MPN domain-containing protein: a minibinder against the helical face, mutant by mutant

The target is MPN domain-containing protein, possibly a single domain of it, with this sequence: MSYVVADSRPESLSLIAAQHEDWIIRQAITLLEQRIFKAGPVLNSPAAVRDYLHLKLVAEPNEVFAVVFLNCQHQVLAYEPMFKGTVDQTSVYPRVLVQRALALNASAVILAHQHPSGMTVPSAADQALTDRLKAALAMVDVRVVDHFIVGKGTPYSFAESGLL
The starting design is a 78-residue minibinder: GYLSDAEIEAMINALVEELAEYFSEERRHIVRVALRVLARNMAYVEAEEKPAGRLTRAEIEEVLRDFRRQFEEFLAQQ

A model of the two together, with the target as the first chain:
């Protein structure tokens, strides 16, 4: 009697595996949207918001700069993919961010954007942009809680790294 | 007895690590994030249905067995 040990992940399924990845990511996003924006139990976990931003940015077909707007109790008011394309000081406008924060009556924001390279280390331009947005929002009493940079690994957190 | 949050998280992470091997190394990290979110939610929902608001080892084992079964059904729908 001979035994054949079958590979449960045949190479011929690599394209199918990508479709499964996208479906699983979408299910997790849908779930988090139900929990984060739902009127019932409020999910105030920084980890849940970080996971949401990570999943949303990976799922976006284009490079975006996204913002989560928070009230004074750090409950999520909205997620907005605010700027598209290469993220820099010429594509991210403080006046638009300030306008949206005021319209939503936000007290705080979490910033996020992705690096297409997959690298999560912030550039000098990323740091300058973050400082500029922080200063603009501070003028209207809106605090930047964190800025996440999304790449291939764990997102980089400006707050955890001492850059805020 | 009831399990701590850390013990439940360890069990979830172990299952997630096993299931993530079905996916490409390139995207495995983000798939782990997604699977953890899904598994934690199932555990959270089940715990809310219990009088103590917490799960015993047997209860979390059942939740994770159901999660694995749903995952396997998803893969079989090719």
Every structure and every outcome below is computed, not measured: a mutation counts as better or worse according to how a structure prediction model rates the interface of that variant.

The starting design serves as the first reference, and the first mutant carries a single mutation, Y44F. It is predicted to be strongly damaging, and the reference stays as it is. Tyr44 sits on the binder's second helix, where its side chain lies against the target's Arg35. Phenylalanine keeps the aromatic ring and loses only the hydroxyl, yet the model no longer settles on an interface it trusts, so no new contacts can be described. A likely reason is polarity: without its hydroxyl, the ring has less to offer a charged arginine.

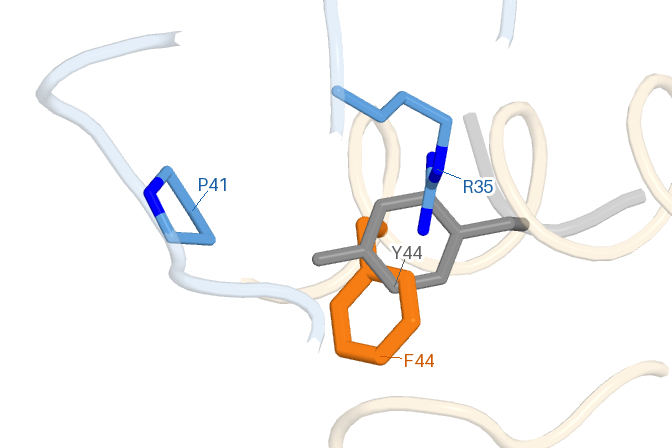
Y44F on the binder, old side chain in gray and new one in orange, laid onto the earlier design's pose beside the target's Arg35 and Pro41 in blue. These views use one predicted model apiece and draw its polar contacts as dashes; the discussion ignores those that don't recur across predictions.

The next mutant combines Y22W on helix 1 with V33K on helix 2. The predicted effect is strongly negative, and neither mutation is kept. In the reference, Tyr22 makes only slight contact with the target's Ala17, while Val33 rests against the target's Asp51 and Leu55. Lysine at position 33 could in principle pair its positive charge with Asp51, but it puts a long, charged chain where a compact greasy one meets Leu55, which may be the larger cost. The mutant has no reliable modelled interface, and the two mutations cannot be judged separately.

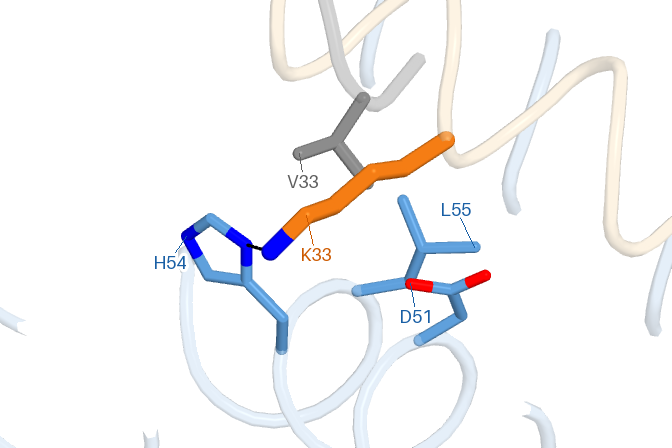
V33K on the binder, with the target's Asp51, His54 and Leu55.

A34E and Y44F come together in the third mutant, which is predicted to be strongly damaging and is dropped. Ala34 is a small residue on helix 2, set against the target's Ile24 and Ile25. Glutamate is larger and negatively charged, a plausible mismatch for two greasy isoleucines. However, Y44F is already strongly damaging alone, so this result says little about A34E itself. Once again the prediction offers no dependable placement of the new side chains.

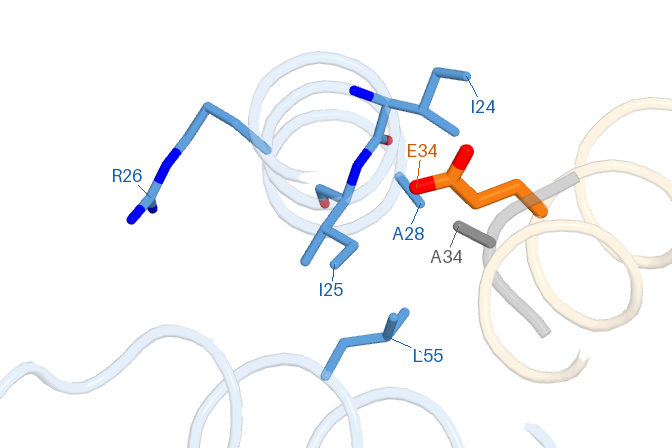
A34E on the binder, laid onto the earlier design's pose, with the target's Ile24, Ile25, Arg26, Ala28 and Leu55.

In the fourth mutant, R28K accompanies Y44F. It too is predicted to be strongly damaging, leaving the reference unchanged. Arg28 is on helix 2 but has no steady contact with the target, and lysine preserves its positive charge. Tyr44 is the residue that touches the target's Arg35, and its change to phenylalanine is enough to account for the loss. Whether R28K adds anything remains unknown.

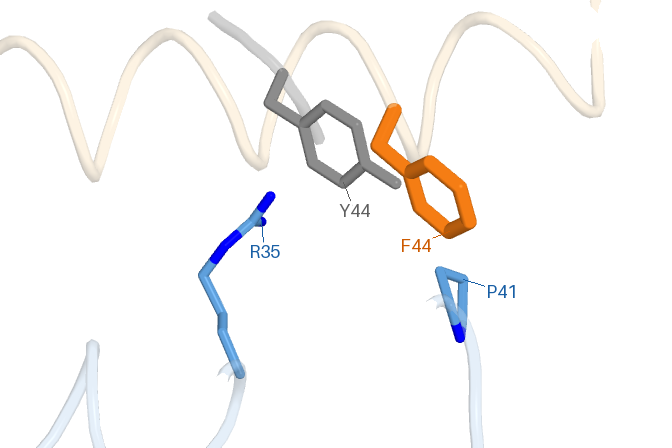
Y44F on the binder, laid onto the earlier design's pose, with the target's Arg35 and Pro41.

The fifth mutant pairs two neighbors on helix 2, I30V and V31R. It is predicted to be damaging, though less severely than the mutants before it, and the reference holds. Ile30 nestles among the target's Ile25, His54, Leu55 and Val58, while Val31 lies against the target's Glu21. An arginine at 31 has the right charge to meet Glu21, but that does not rescue the pair. Perhaps valine, being smaller than isoleucine, fills the greasy patch around position 30 less well. The model is too unsure of this interface to show which mutation matters more.

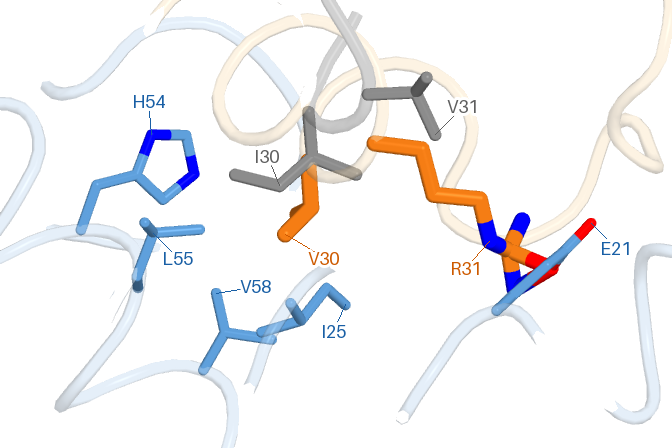
I30V and V31R on the binder, with the target's Glu21, Ile25, His54, Leu55 and Val58.

A34Q and Q78N make up the sixth mutant. The predicted effect is strongly negative, and both are discarded. Ala34 again faces the target's Ile24 and Ile25, and Gln78, at the very end of the binder chain, rests on the target's His20. Glutamine at 34 is uncharged but still bulkier and more polar than alanine, which may suit the two isoleucines poorly. Asparagine at 78 is simply a shorter version of glutamine. The two effects cannot be told apart, since the predicted pose is not trustworthy.

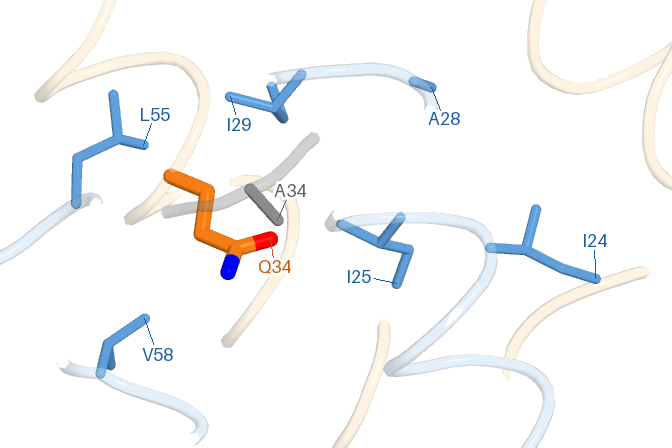
A34Q on the binder, with the target's Ile24, Ile25, Ala28, Ile29, Leu55 and Val58.

The seventh mutant has E21L on helix 1 and Y44E on helix 2. It is predicted to be damaging, and the reference does not change. The binder's own Glu21, not to be confused with the target's Glu21, has no steady contact across the interface. Tyr44 is the one that meets the target's Arg35. Glutamate brings a charge opposite to that of arginine, yet the mutant still loses ground, possibly because the aromatic ring is gone. With E21L present as well and no firm pose, that reading stays tentative.

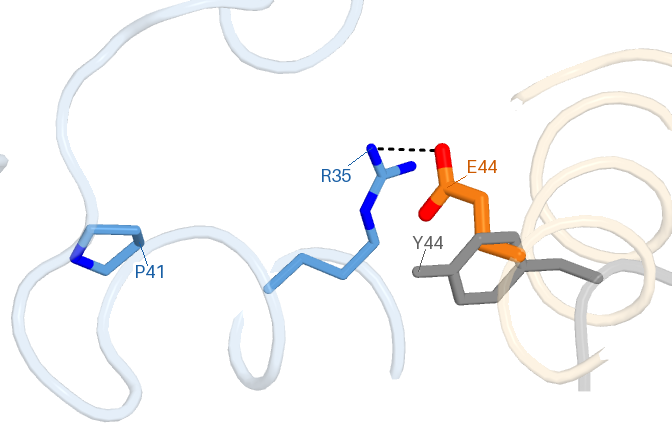
Y44E on the binder, with the target's Arg35 and Pro41.

L75A and Q78W, both near the binder's C-terminus, form the eighth mutant. This combination is predicted to be strongly damaging and goes no further. Leu75, on helix 3, and Gln78, just beyond it, both lie against the target's His20. Alanine gives up most of leucine's greasy surface, while tryptophan adds a large ring system in place of a modest polar chain. The lost bulk at 75 is one candidate for the cause, but the model commits to no interface that would confirm it.

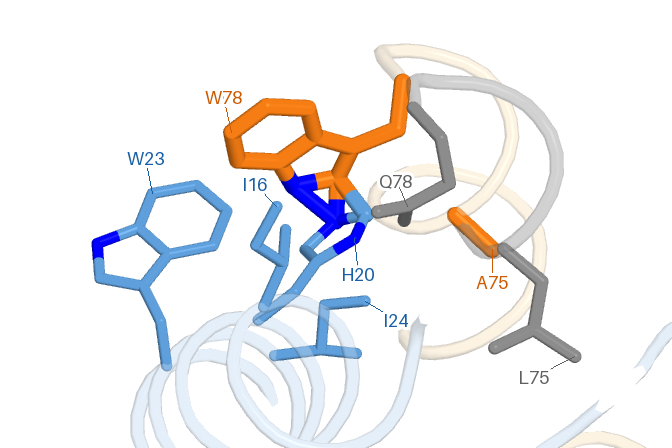
L75A and Q78W on the binder, with the target's Ile16, His20, Trp23 and Ile24.

The ninth mutant has one mutation, L38I. It is predicted to be advantageous and becomes the new reference. Leu38, on helix 2, lies against the target's Gln27 and Ala28, and the isoleucine that replaces it keeps the contact with Ala28. Elsewhere, the side chain of the binder's His29 now hydrogen-bonds to the backbone of the target's Gly153. Isoleucine has the same size and greasiness as leucine in a different shape, so a better fit is possible, but the local contacts alone do not explain the gain.

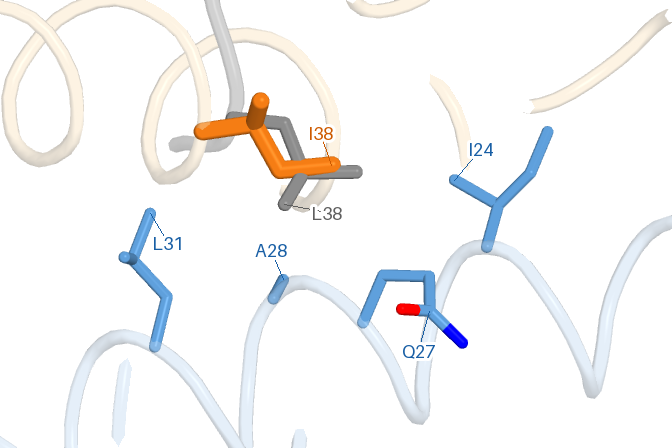
L38I on the binder, with the target's Ile24, Gln27, Ala28 and Leu31.

V16A and V31M are introduced together in the tenth mutant. The predicted effect is positive, and both are carried forward in a new reference. Residue 16, on helix 1, has no steady target contact before or after. Residue 31 changes more: valine meets only the target's Glu21, whereas methionine also reaches Ile24 and Ile25. Its longer, flexible, greasy chain probably suits those isoleucines. Asn41 also gains a hydrogen bond to the target's Arg35. There are costs, as Phe23 leaves the target's His20, Arg27 loses its salt bridge with Asp22, and Ile30 no longer rests on Ile25. V31M has the visible contacts, but V16A is not tested apart from it.

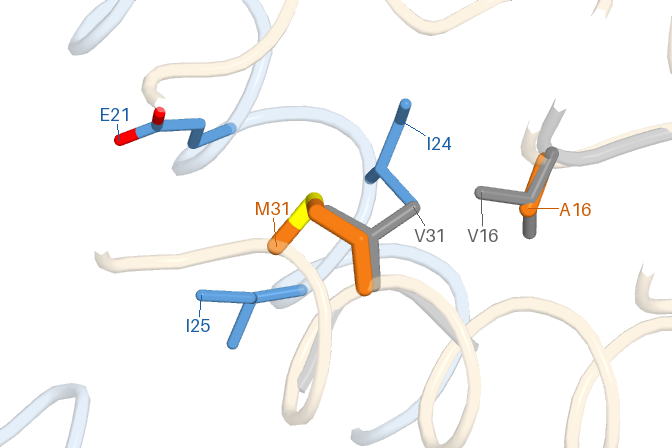
V16A and V31M on the binder, with the target's Glu21, Ile24 and Ile25.

Mutant eleven brings A34T on helix 2 and F71V on helix 3. It is predicted to be strongly damaging, so the reference remains. Ala34 now only grazes the target's Ile24, Ile25, Ala28 and Leu55, while Phe71 presses on Trp23 and Ile24. Valine is greasy but smaller than phenylalanine and has no ring, which may leave Trp23 poorly covered. Threonine also adds bulk and a hydroxyl at the tight position 34. No convincing interface is predicted, and the blame cannot be divided.

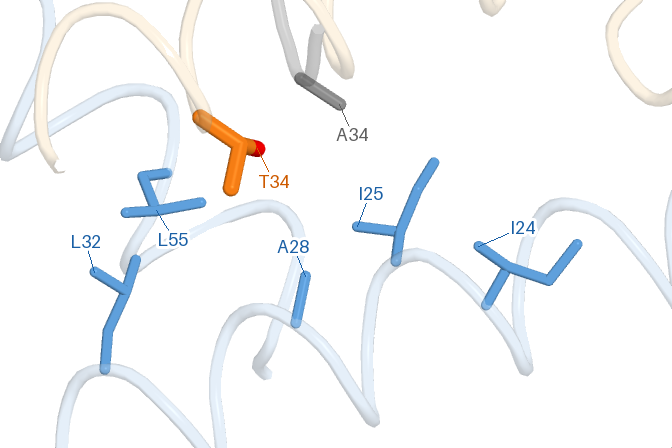
A34T on the binder, with the target's Ile24, Ile25, Ala28, Leu32 and Leu55.

E48Q and Q70E are combined in the twelfth mutant, which is predicted to be strongly damaging and is set aside. Glu48, on helix 2, has no steady contact with the target, and Gln70, on helix 3, only brushes Trp23. The mutations swap similar shapes while removing one negative charge and adding another. The contacts do not explain so large a loss, and the uncertain pose gives no further clue.

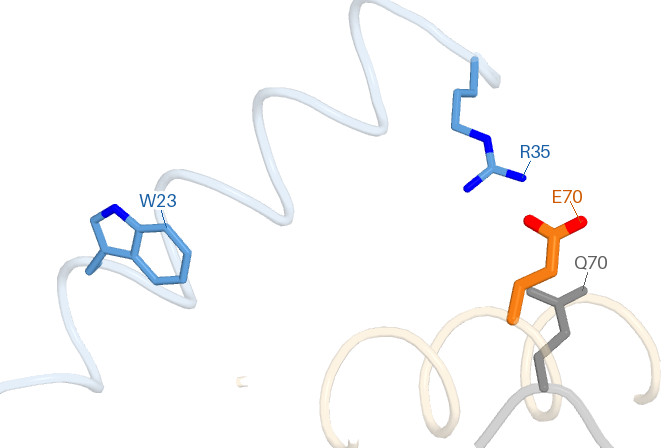
Q70E on the binder, with the target's Trp23 and Arg35.

Position 70 changes again in mutant thirteen, which carries Q70M and F74E on helix 3. The predicted effect is strongly negative, and neither is retained. Gln70 is a marginal neighbor of the target's Trp23, but Phe74 lies squarely against His20 and Trp23. Replacing that ring with a charged glutamate removes aromatic, greasy surface facing two aromatic residues, a plausible reason for the loss. The model finds no interface it can stand behind, so the part played by Q70M is open.

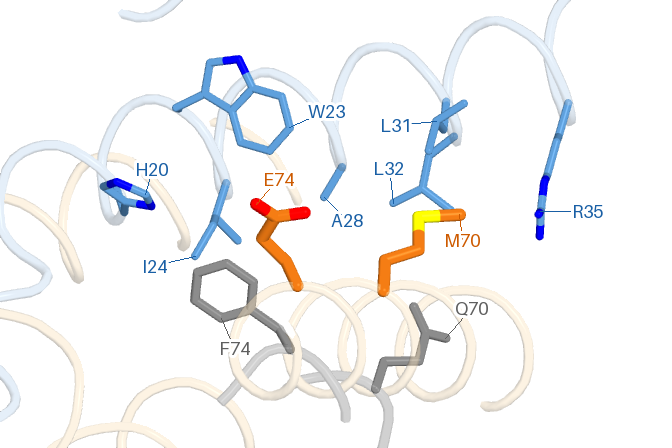
Q70M and F74E on the binder, with the target's His20, Trp23, Ile24, Ala28, Leu31, Leu32 and Arg35.

R27S stands alone in mutant fourteen. It is predicted to be strongly damaging, and Arg27 stays in the reference. At the start of helix 2, Arg27 forms a salt bridge with the target's Glu21. Serine exchanges it for a hydrogen bond to the same residue, and Ile30 regains Ile25. But Ser24 loses both of its hydrogen bonds to Glu21, one from its backbone and one from its side chain, and Met31 moves off Glu21. The loss of a charge pair probably contributes.

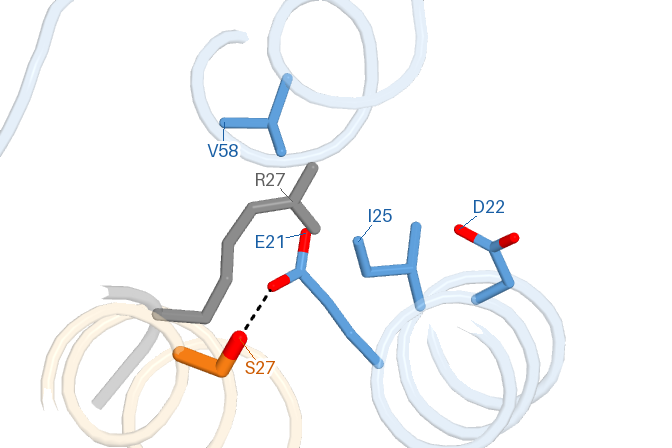
R27S on the binder, with the target's Glu21, Asp22, Ile25 and Val58.

The fifteenth mutant joins R27S with E46R, also on helix 2. It is predicted to be advantageous, and both mutations enter the new reference. Ser27 again hydrogen-bonds to the target's Glu21 in place of the salt bridge. This time the backbone hydrogen bond from Ser24 to Glu21 survives, though the one from its side chain does not. Phe74 gains contact with Gln19, while Tyr22 loses His20 and Phe67 loses Ile24. Residue 46 has no steady target contact as either glutamate or arginine, so the contacts do not show how it helps. Since R27S alone is damaging, the gain depends on E46R being present, but E46R is never tried by itself.

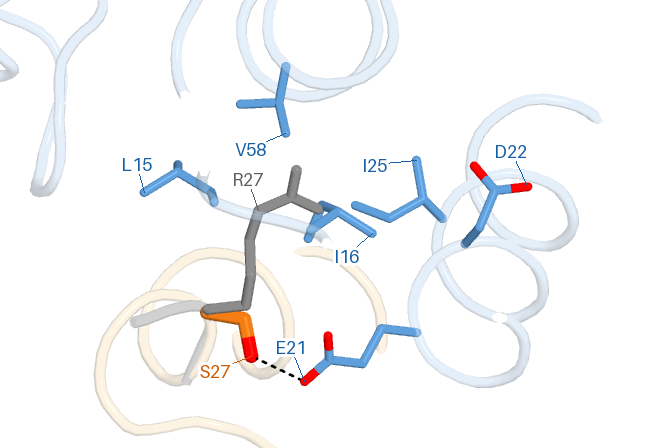
R27S on the binder, with the target's Leu15, Ile16, Glu21, Asp22, Ile25 and Val58.

Mutant sixteen includes I38Y and Y44Q on helix 2. It is predicted to be damaging, and the reference is kept. Ile38 lies among the target's Ile24, Gln27, Ala28 and Leu31; tyrosine keeps the last three but loses Ile24. Gln44 stays against the target's Arg35 and even hydrogen-bonds to it, yet the mutant falls behind. A hydrogen bond may not make up for the missing aromatic ring at 44, although I38Y could equally be responsible. Met31 also loses Glu21 and Ile25.

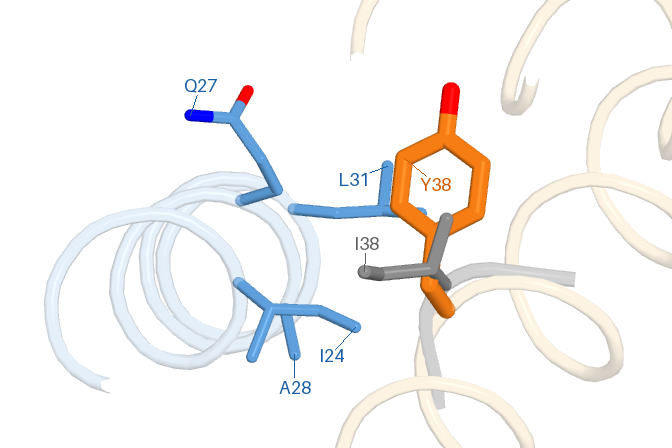
I38Y on the binder, with the target's Ile24, Gln27, Ala28 and Leu31.

The seventeenth mutant unites F23L, in the loop before helix 2, with F71Y on helix 3. It is predicted to be strongly damaging, and neither is adopted. Phe23 touches the target's Ile24, and Phe71 lies against His20, Trp23 and Ile24. Tyrosine retains the ring at 71 but adds a polar hydroxyl, which may be unwelcome in a largely greasy setting. Leucine at 23 stays greasy but has no ring. The pose is too uncertain to separate them.

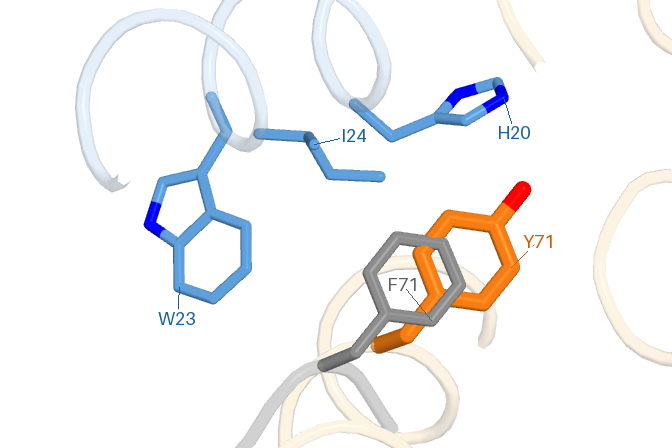
F71Y on the binder, laid onto the earlier design's pose, with the target's His20, Trp23 and Ile24.

The best design overall is therefore the reference set by the fifteenth mutant, carrying V16A, R27S, V31M, L38I and E46R, and it is predicted to be far better than the starting design: GYLSDAEIEAMINALAEELAEYFSEESRHIMRVALRVIARNMAYVRAEEKPAGRLTRAEIEEVLRDFRRQFEEFLAQQ

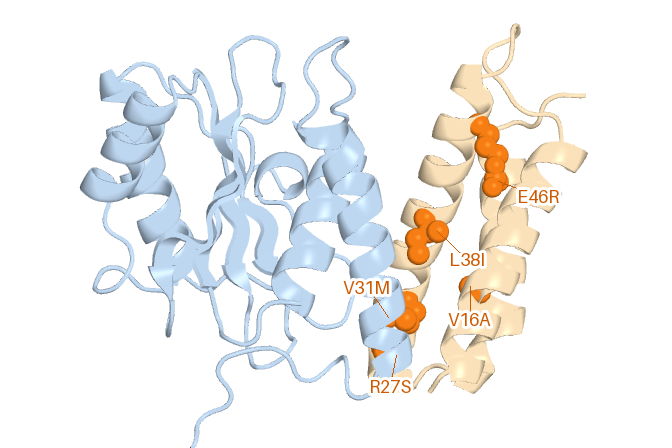
The whole final complex, with the target in pale blue, the binder in pale orange and the side chains that differ from the start as orange spheres.

What this target wants, as far as the predictions go, is a greasy helix 2 with polar contacts at its edges, backed by aromatic residues on helix 3. Along helix 2, they favor isoleucine at 30, against Ile25, His54, Leu55 and Val58, and methionine at 31, reaching Ile24 and Ile25. Isoleucine at 38 has the firmest support, since L38I is advantageous alone. Position 34 is best left as alanine: glutamate, glutamine and threonine all appear in damaging mutants, though never alone. Valine at 33 also looks worth keeping, with the same caution.

Tyrosine is the choice at 44, beside the target's Arg35. Losing the hydroxyl is strongly damaging by itself, and the ringless glutamate and glutamine appear only in damaging pairs. On helix 3, phenylalanine at 71 and 74 suits the surface around His20 and Trp23, and leucine at 75 adds greasy contact with His20; the evidence for all three comes from paired mutations. Near the target's Glu21, serine at 27 is favored only together with arginine at 46, and should not be introduced without it. The main things to avoid are bulk or charge against the isoleucines, loss of aromatic rings near Trp23, and the assumption that an opposite charge or a new hydrogen bond will make up for lost packing.